# Substitutions in a minibinder against a YlxR family protein

Target, a YlxR family protein from Chloroflexota: MSGKRRKHVPLRSCIVCQEKQPKRELIRVVCTPEGAIEIDPKGKRPGRGAYVCRDPRCWEAGLEPRKLARALKCPVTPGQVASIQAQIAALLAGDAPAQGSPVVAGATDLGE

Starting binder, 92 residues: QRLLIALRILLIIIRILKKYARYIKDSQFFKSKRGIRNFRRVIDSINRGAVNRLIERLKESGVPEEEIERLKREYSKYYEELLRALDEAERQ

The site ran along the target's helix from Pro78 to Ala93 and its flanking loops, taking in Pro56, Trp59 and Glu60 of a neighbouring helix. The binder met it with two helices and the loop between them. All structures and outcomes here were computed, so they are plausible estimates rather than measurements.

Each step modified the reference, the best binder so far, which was initially the starting design.

## 1. Isoleucine in place of Tyr20

Our model estimated that isoleucine in place of Tyr20 diminished binding. This first-helix position still touched target Ala82, but lost its hydrogen bond to target Gln85, and the binder shifted. Isoleucine has no hydroxyl, which may explain the cost. The reference stayed.

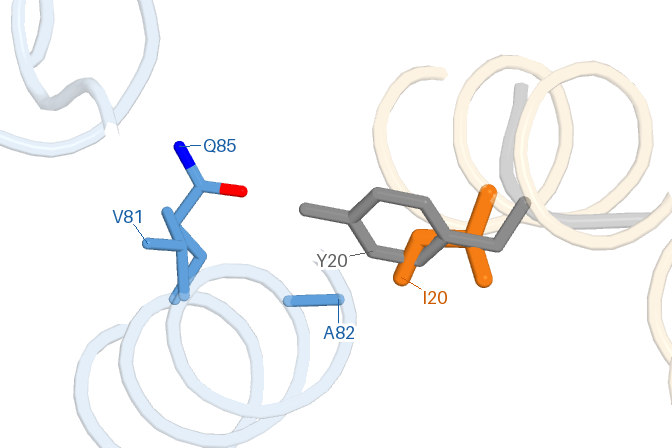
Isoleucine (orange) in place of Tyr20 (gray), with target Val81, Ala82 and Gln85 (blue). Here and below, any dashes link polar atoms that lie close in one sampled model; the discussion ignores those that don't recur across predictions.

## 2. Leucine in place of Ile16, proline in place of Phe30

The Leu16 and Pro30 variant was predicted to bind far worse and was dropped. The binder moved, and position 16 traded target Glu60 for Gln85. In the loop, position 30 left target Gly79, and Phe29 lost its backbone hydrogen bond to that glycine. Proline may have distorted the loop, though neither substitution was isolated.

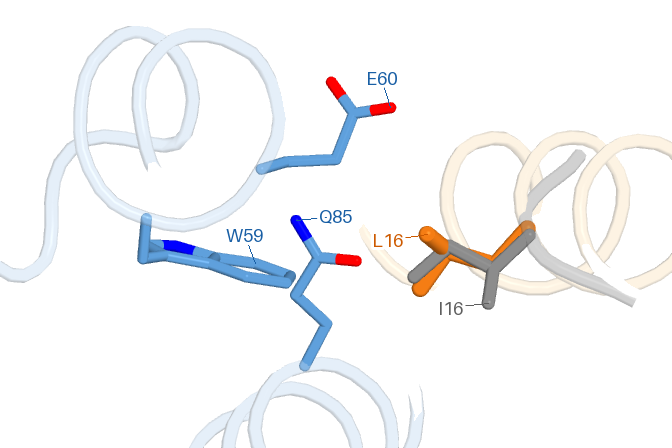
Leucine in place of Ile16, with target Trp59, Glu60 and Gln85.

## 3. Leucine in place of Ser45

The computed affinity of the Leu45 variant came out about even with the reference. Neither side chain at this second-helix position held a lasting target contact, so the added hydrophobic surface apparently went unused. Serine was retained.

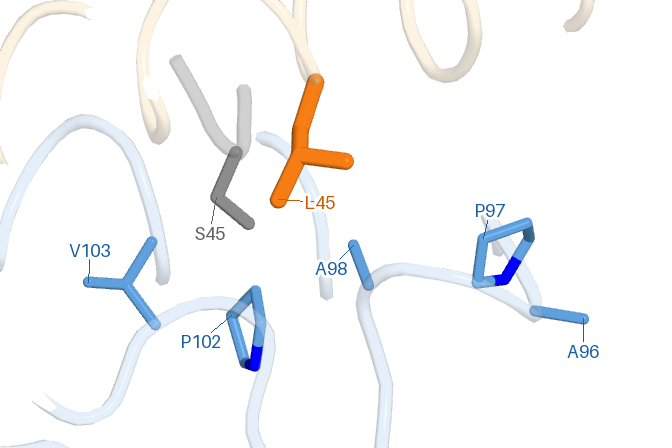
Leucine in place of Ser45, with target Ala96, Pro97 and Ala98.

## 4. Methionine in place of Arg15

Here methionine in place of Arg15 was examined, and predicted binding fell. From the first helix, arginine had formed a salt bridge with target Glu60. Methionine still reached the glutamate but offered no opposing charge, the likely reason for the loss. Arginine stayed.

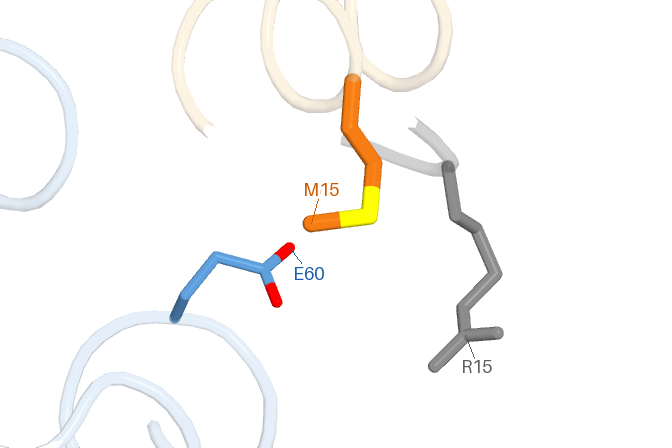
Methionine in place of Arg15, with target Glu60.

## 5. Lysine in place of Arg53

Our model estimated that lysine in place of Arg53 left binding about the same. Arginine, on the second helix, had rested against target Gly94, whereas lysine only grazed it and Ala93. That contact seemed to contribute little, and the reference stood.

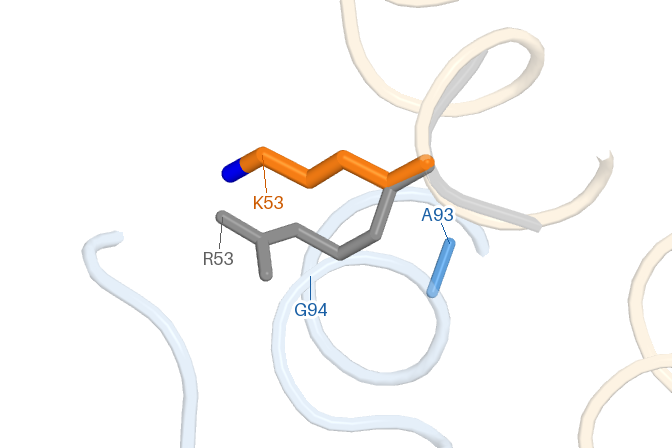
Lysine in place of Arg53, with target Ala93 and Gly94.

## 6. Tryptophan in place of Phe29

The Trp29 variant was expected to bind about as well as the reference. This loop position kept its contacts with target Pro78, Gly79 and Ala82, and its backbone added a hydrogen bond to target Thr77 as the binder shifted. The larger ring fitted without evident benefit and was not adopted.

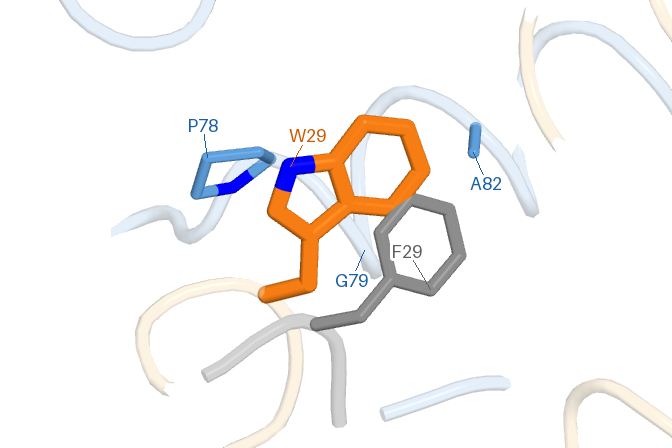
Tryptophan in place of Phe29, with target Pro78, Gly79 and Ala82.

## 7. Lysine in place of Gly49, histidine in place of Arg57

With Lys49 and His57, modelled affinity came out roughly level. Neither second-helix position steadily engaged the target, before or after. Target Ala86 lost contact with binder Ile46 while its backbone gained a hydrogen bond from binder Asn47, possibly an even exchange. Neither substitution was kept.

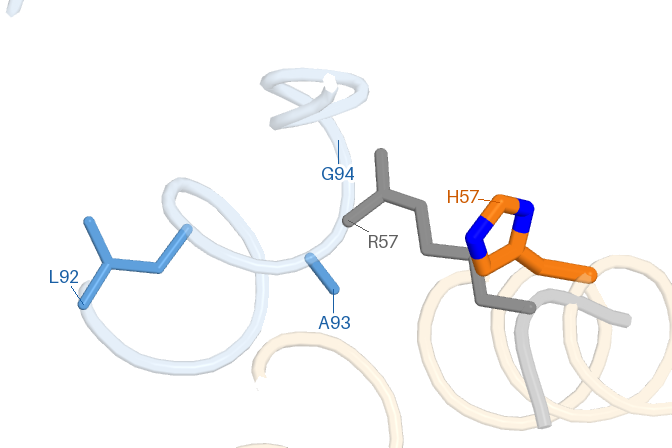
Histidine in place of Arg57, with target Leu92, Ala93 and Gly94.

## 8. Leucine in place of Phe29, glutamine in place of Ile43

Leu29 and Gln43 were examined together, and predicted binding dropped sharply. Leucine held target Pro78 and Gly79 but no longer reached Ala82. Position 43, on the second helix, only brushed target Ala86 either way. Losing the ring or adding a polar group near the interface could each have hurt. Both substitutions were discarded.

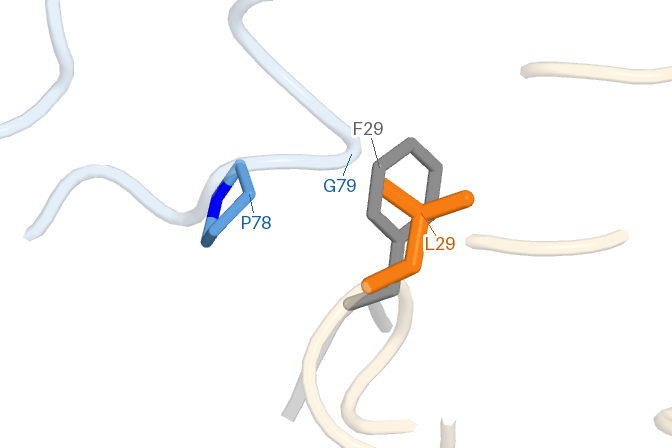
Leucine in place of Phe29, with target Pro78 and Gly79.

## 9. Glutamate in place of Tyr20

Our model estimated that glutamate in place of Tyr20 greatly diminished binding. The binder could not be placed reliably, so no new contacts could be read. A charge was plausibly unwelcome where the ring had covered target Ala82. Tyrosine stayed.

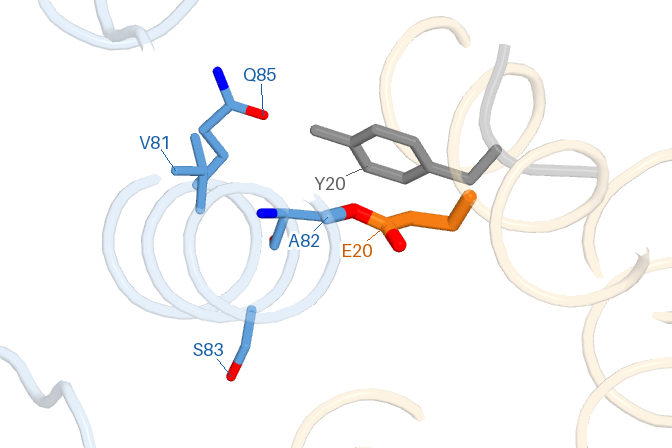
Glutamate in place of Tyr20, with target Val81, Ala82, Ser83 and Gln85.

## 10. Phenylalanine in place of Ile12, lysine in place of Arg53

The Phe12 and Lys53 variant was predicted to bind far worse and was set aside. Lysine again loosened contact with target Gly94, but had been neutral alone, which pointed to position 12 on the first helix. Phenylalanine met target Pro56, Trp59 and Glu60 just as isoleucine had. The contacts did not explain the loss, though the ring may have been too bulky.

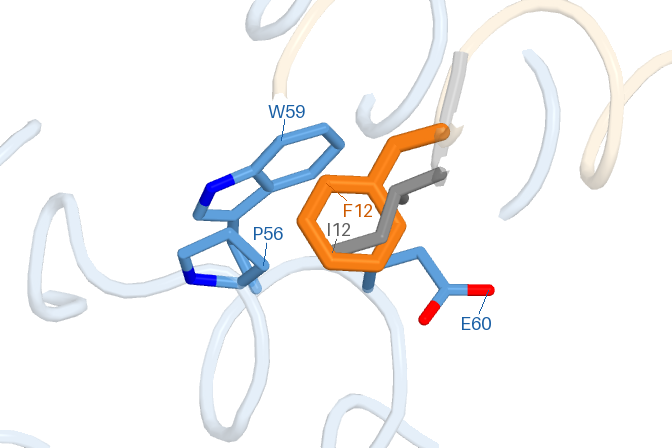
Phenylalanine in place of Ile12, with target Pro56, Trp59 and Glu60.

## 11. Tyrosine in place of Phe30

The computed affinity of the Tyr30 variant came out behind the reference. The ring still lay against target Gly79, but binder Phe29 lost its backbone hydrogen bond there, and binder Ile16 moved from target Glu60 to Gln85. The added hydroxyl may have unsettled the loop. Phenylalanine was retained.

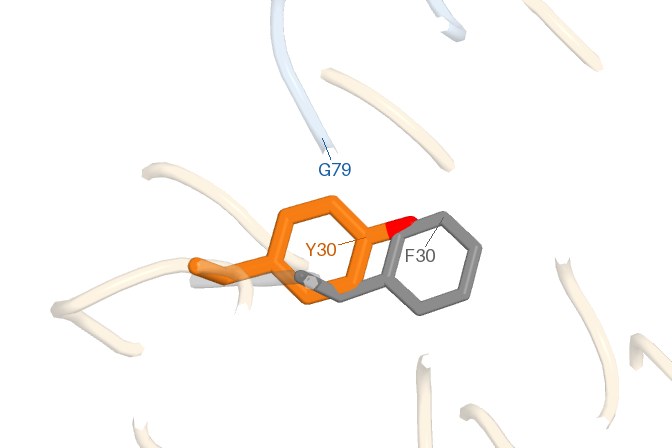
Tyrosine in place of Phe30, with target Gly79.

## 12. Valine in place of Phe30, asparagine in place of Ile46

Here Val30 and Asn46 were examined, and modelled binding was much diminished. Asparagine kept the second helix's contact with target Ala86, but valine lost target Gly79. The binder shifted, with Phe29 losing target Pro78 and its hydrogen bond to Gly79. This suggested a disturbed loop, although the polar asparagine could have contributed. The reference stood.

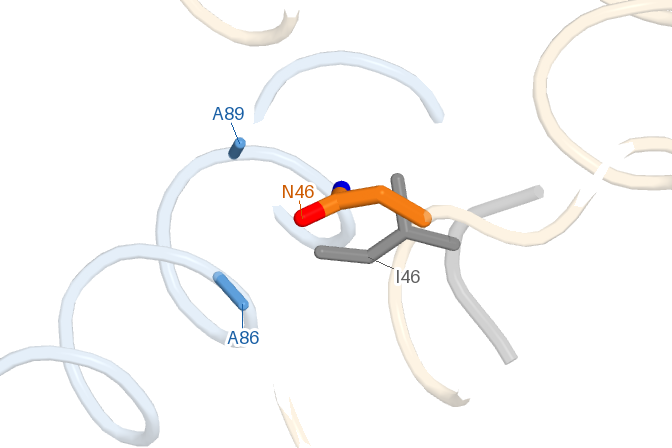
Asparagine in place of Ile46, with target Ala86 and Ala89.

## 13. Glutamate in place of Gly35

Our model estimated that glutamate in place of Gly35 boosted binding. Glycine, early in the second helix, had made no lasting target contact. Glutamate reached target Thr77 and formed a hydrogen bond, probably securing this end of the site, as a carboxylate is a good acceptor. This variant became the reference.

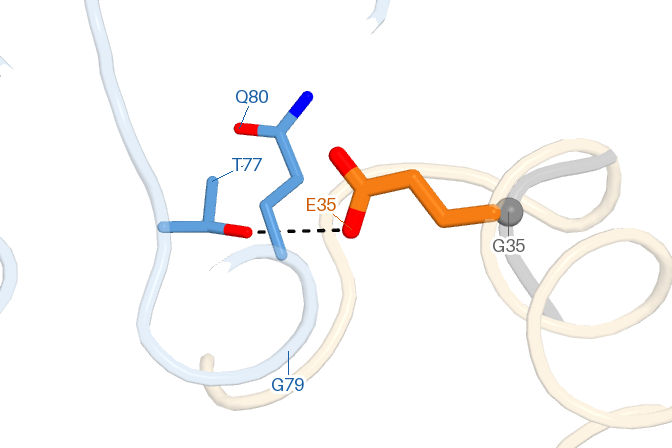
Glutamate in place of Gly35, with target Thr77, Gly79 and Gln80.

## 14. Glutamine in place of Ile16, glutamate in place of Arg57

The Gln16 and Glu57 variant was expected to bind worse and was dropped. In the new reference, Arg57 touched target Ala98 and hydrogen-bonded to the backbone of target Ala96. Glutamate did neither, and the binder moved. Glutamine, like isoleucine, only skimmed the target around Glu60 and Gln85. Either substitution could have been responsible.

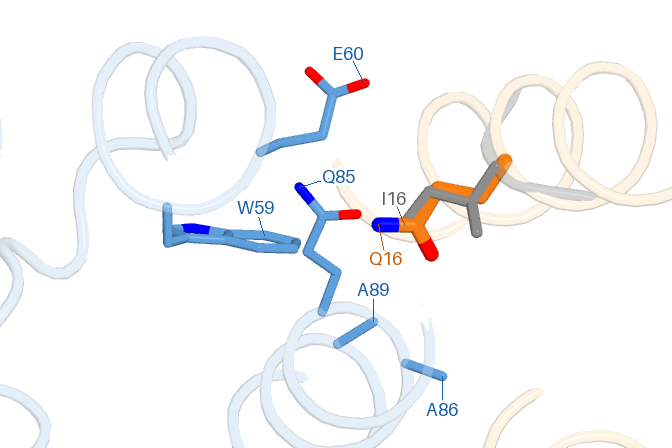
Glutamine in place of Ile16, with target Trp59, Glu60, Gln85, Ala86 and Ala89.

## 15. Methionine in place of Val42

The predicted affinity of the Met42 variant came out behind. This second-helix position kept target Ala86 but exchanged Gln87 for Ser83. Compact valine perhaps suited that surface better, and a new hydrogen bond from binder Glu35 to the backbone of target Gln80 did not compensate. Valine stayed.

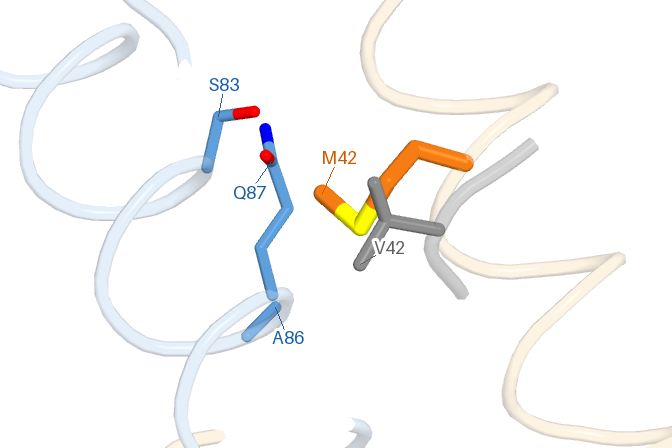
Methionine in place of Val42, with target Ser83, Ala86 and Gln87.

## 16. Leucine in place of both Ile9 and Ile16

Leu9 and Leu16 were examined together, and predicted binding was enhanced. As the binder resettled, position 9 added target Trp59 and Ala89 to its contacts with Leu92 and Ala93. Position 16 went from grazing target Glu60 and Gln85 to sitting against them. Leucine branches farther from the backbone, which may have improved the fit, though neither substitution could be credited alone. Both entered the reference.

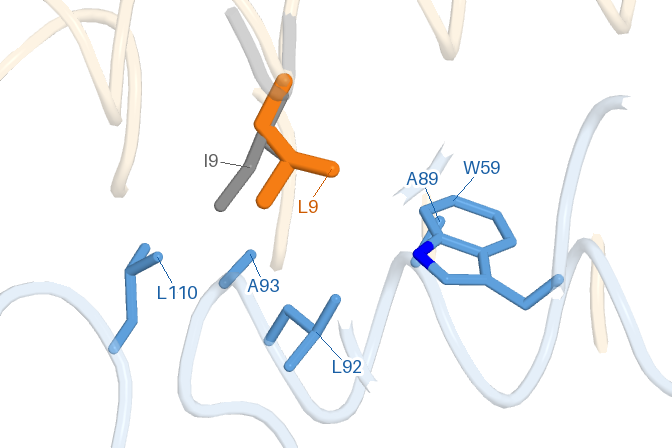
Leucine in place of Ile9, with target Trp59, Ala89, Leu92 and Ala93.

## 17. Leucine in place of Tyr20, tyrosine in place of Phe39

Our model estimated that Leu20 with Tyr39 greatly diminished binding. Position 20 lost its hydrogen bonds to target Gln85 and the Ala82 backbone. Tyr39, on the second helix, bonded to the backbone of target Gly79 and Gln80, while the binder shifted and Phe29 lost its own bond to Gly79. Either substitution may have hurt, and neither was kept.

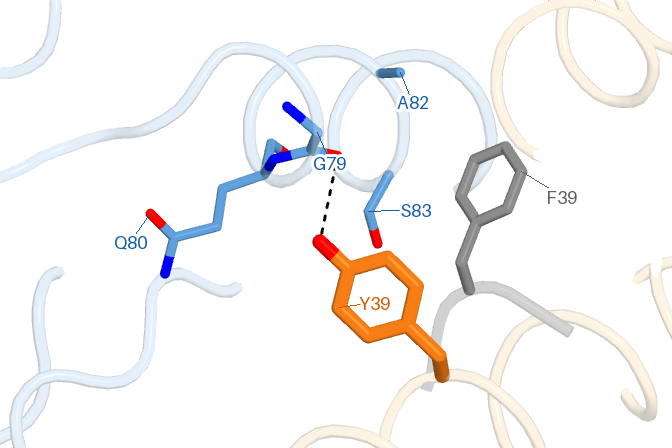
Tyrosine in place of Phe39, with target Gly79, Gln80, Ala82 and Ser83.

## The final design

The best design came from step 16. It carried Leu9, Leu16 and Glu35, had a confidently modelled interface, and was predicted to bind far better than the start.

Final sequence: QRLLIALRLLLIIIRLLKKYARYIKDSQFFKSKREIRNFRRVIDSINRGAVNRLIERLKESGVPEEEIERLKREYSKYYEELLRALDEAERQ

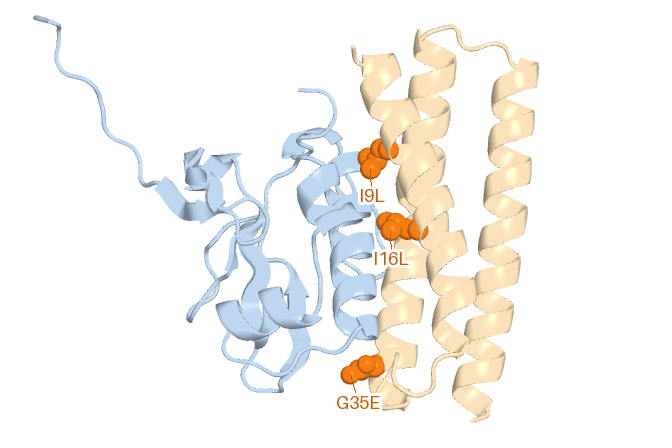
The final complex, with the target pale blue, the binder pale orange and the substituted side chains as orange spheres.

## What this target wants

On the binder's first helix, the predictions favored aliphatic side chains: leucines at 9 and 16, and isoleucine at 12 against target Pro56, Trp59 and Glu60. They also favored Arg15 paired with target Glu60, and Tyr20 covering target Ala82 while bonding to Gln85.

In the loop, they favored an aromatic ring at 29 and phenylalanine at 30. On the second helix, the preferred design had Glu35 reaching target Thr77, with nonpolar Phe39, Val42 and Ile46 along the target helix.

The predictions argued against replacing Tyr20, removing the charge at 15 or putting methionine at 42, and less directly against a ring at 12. Every variant that lost the backbone hydrogen bond between binder position 29 and target Gly79 was predicted to bind worse, so they also favored keeping that loop seated.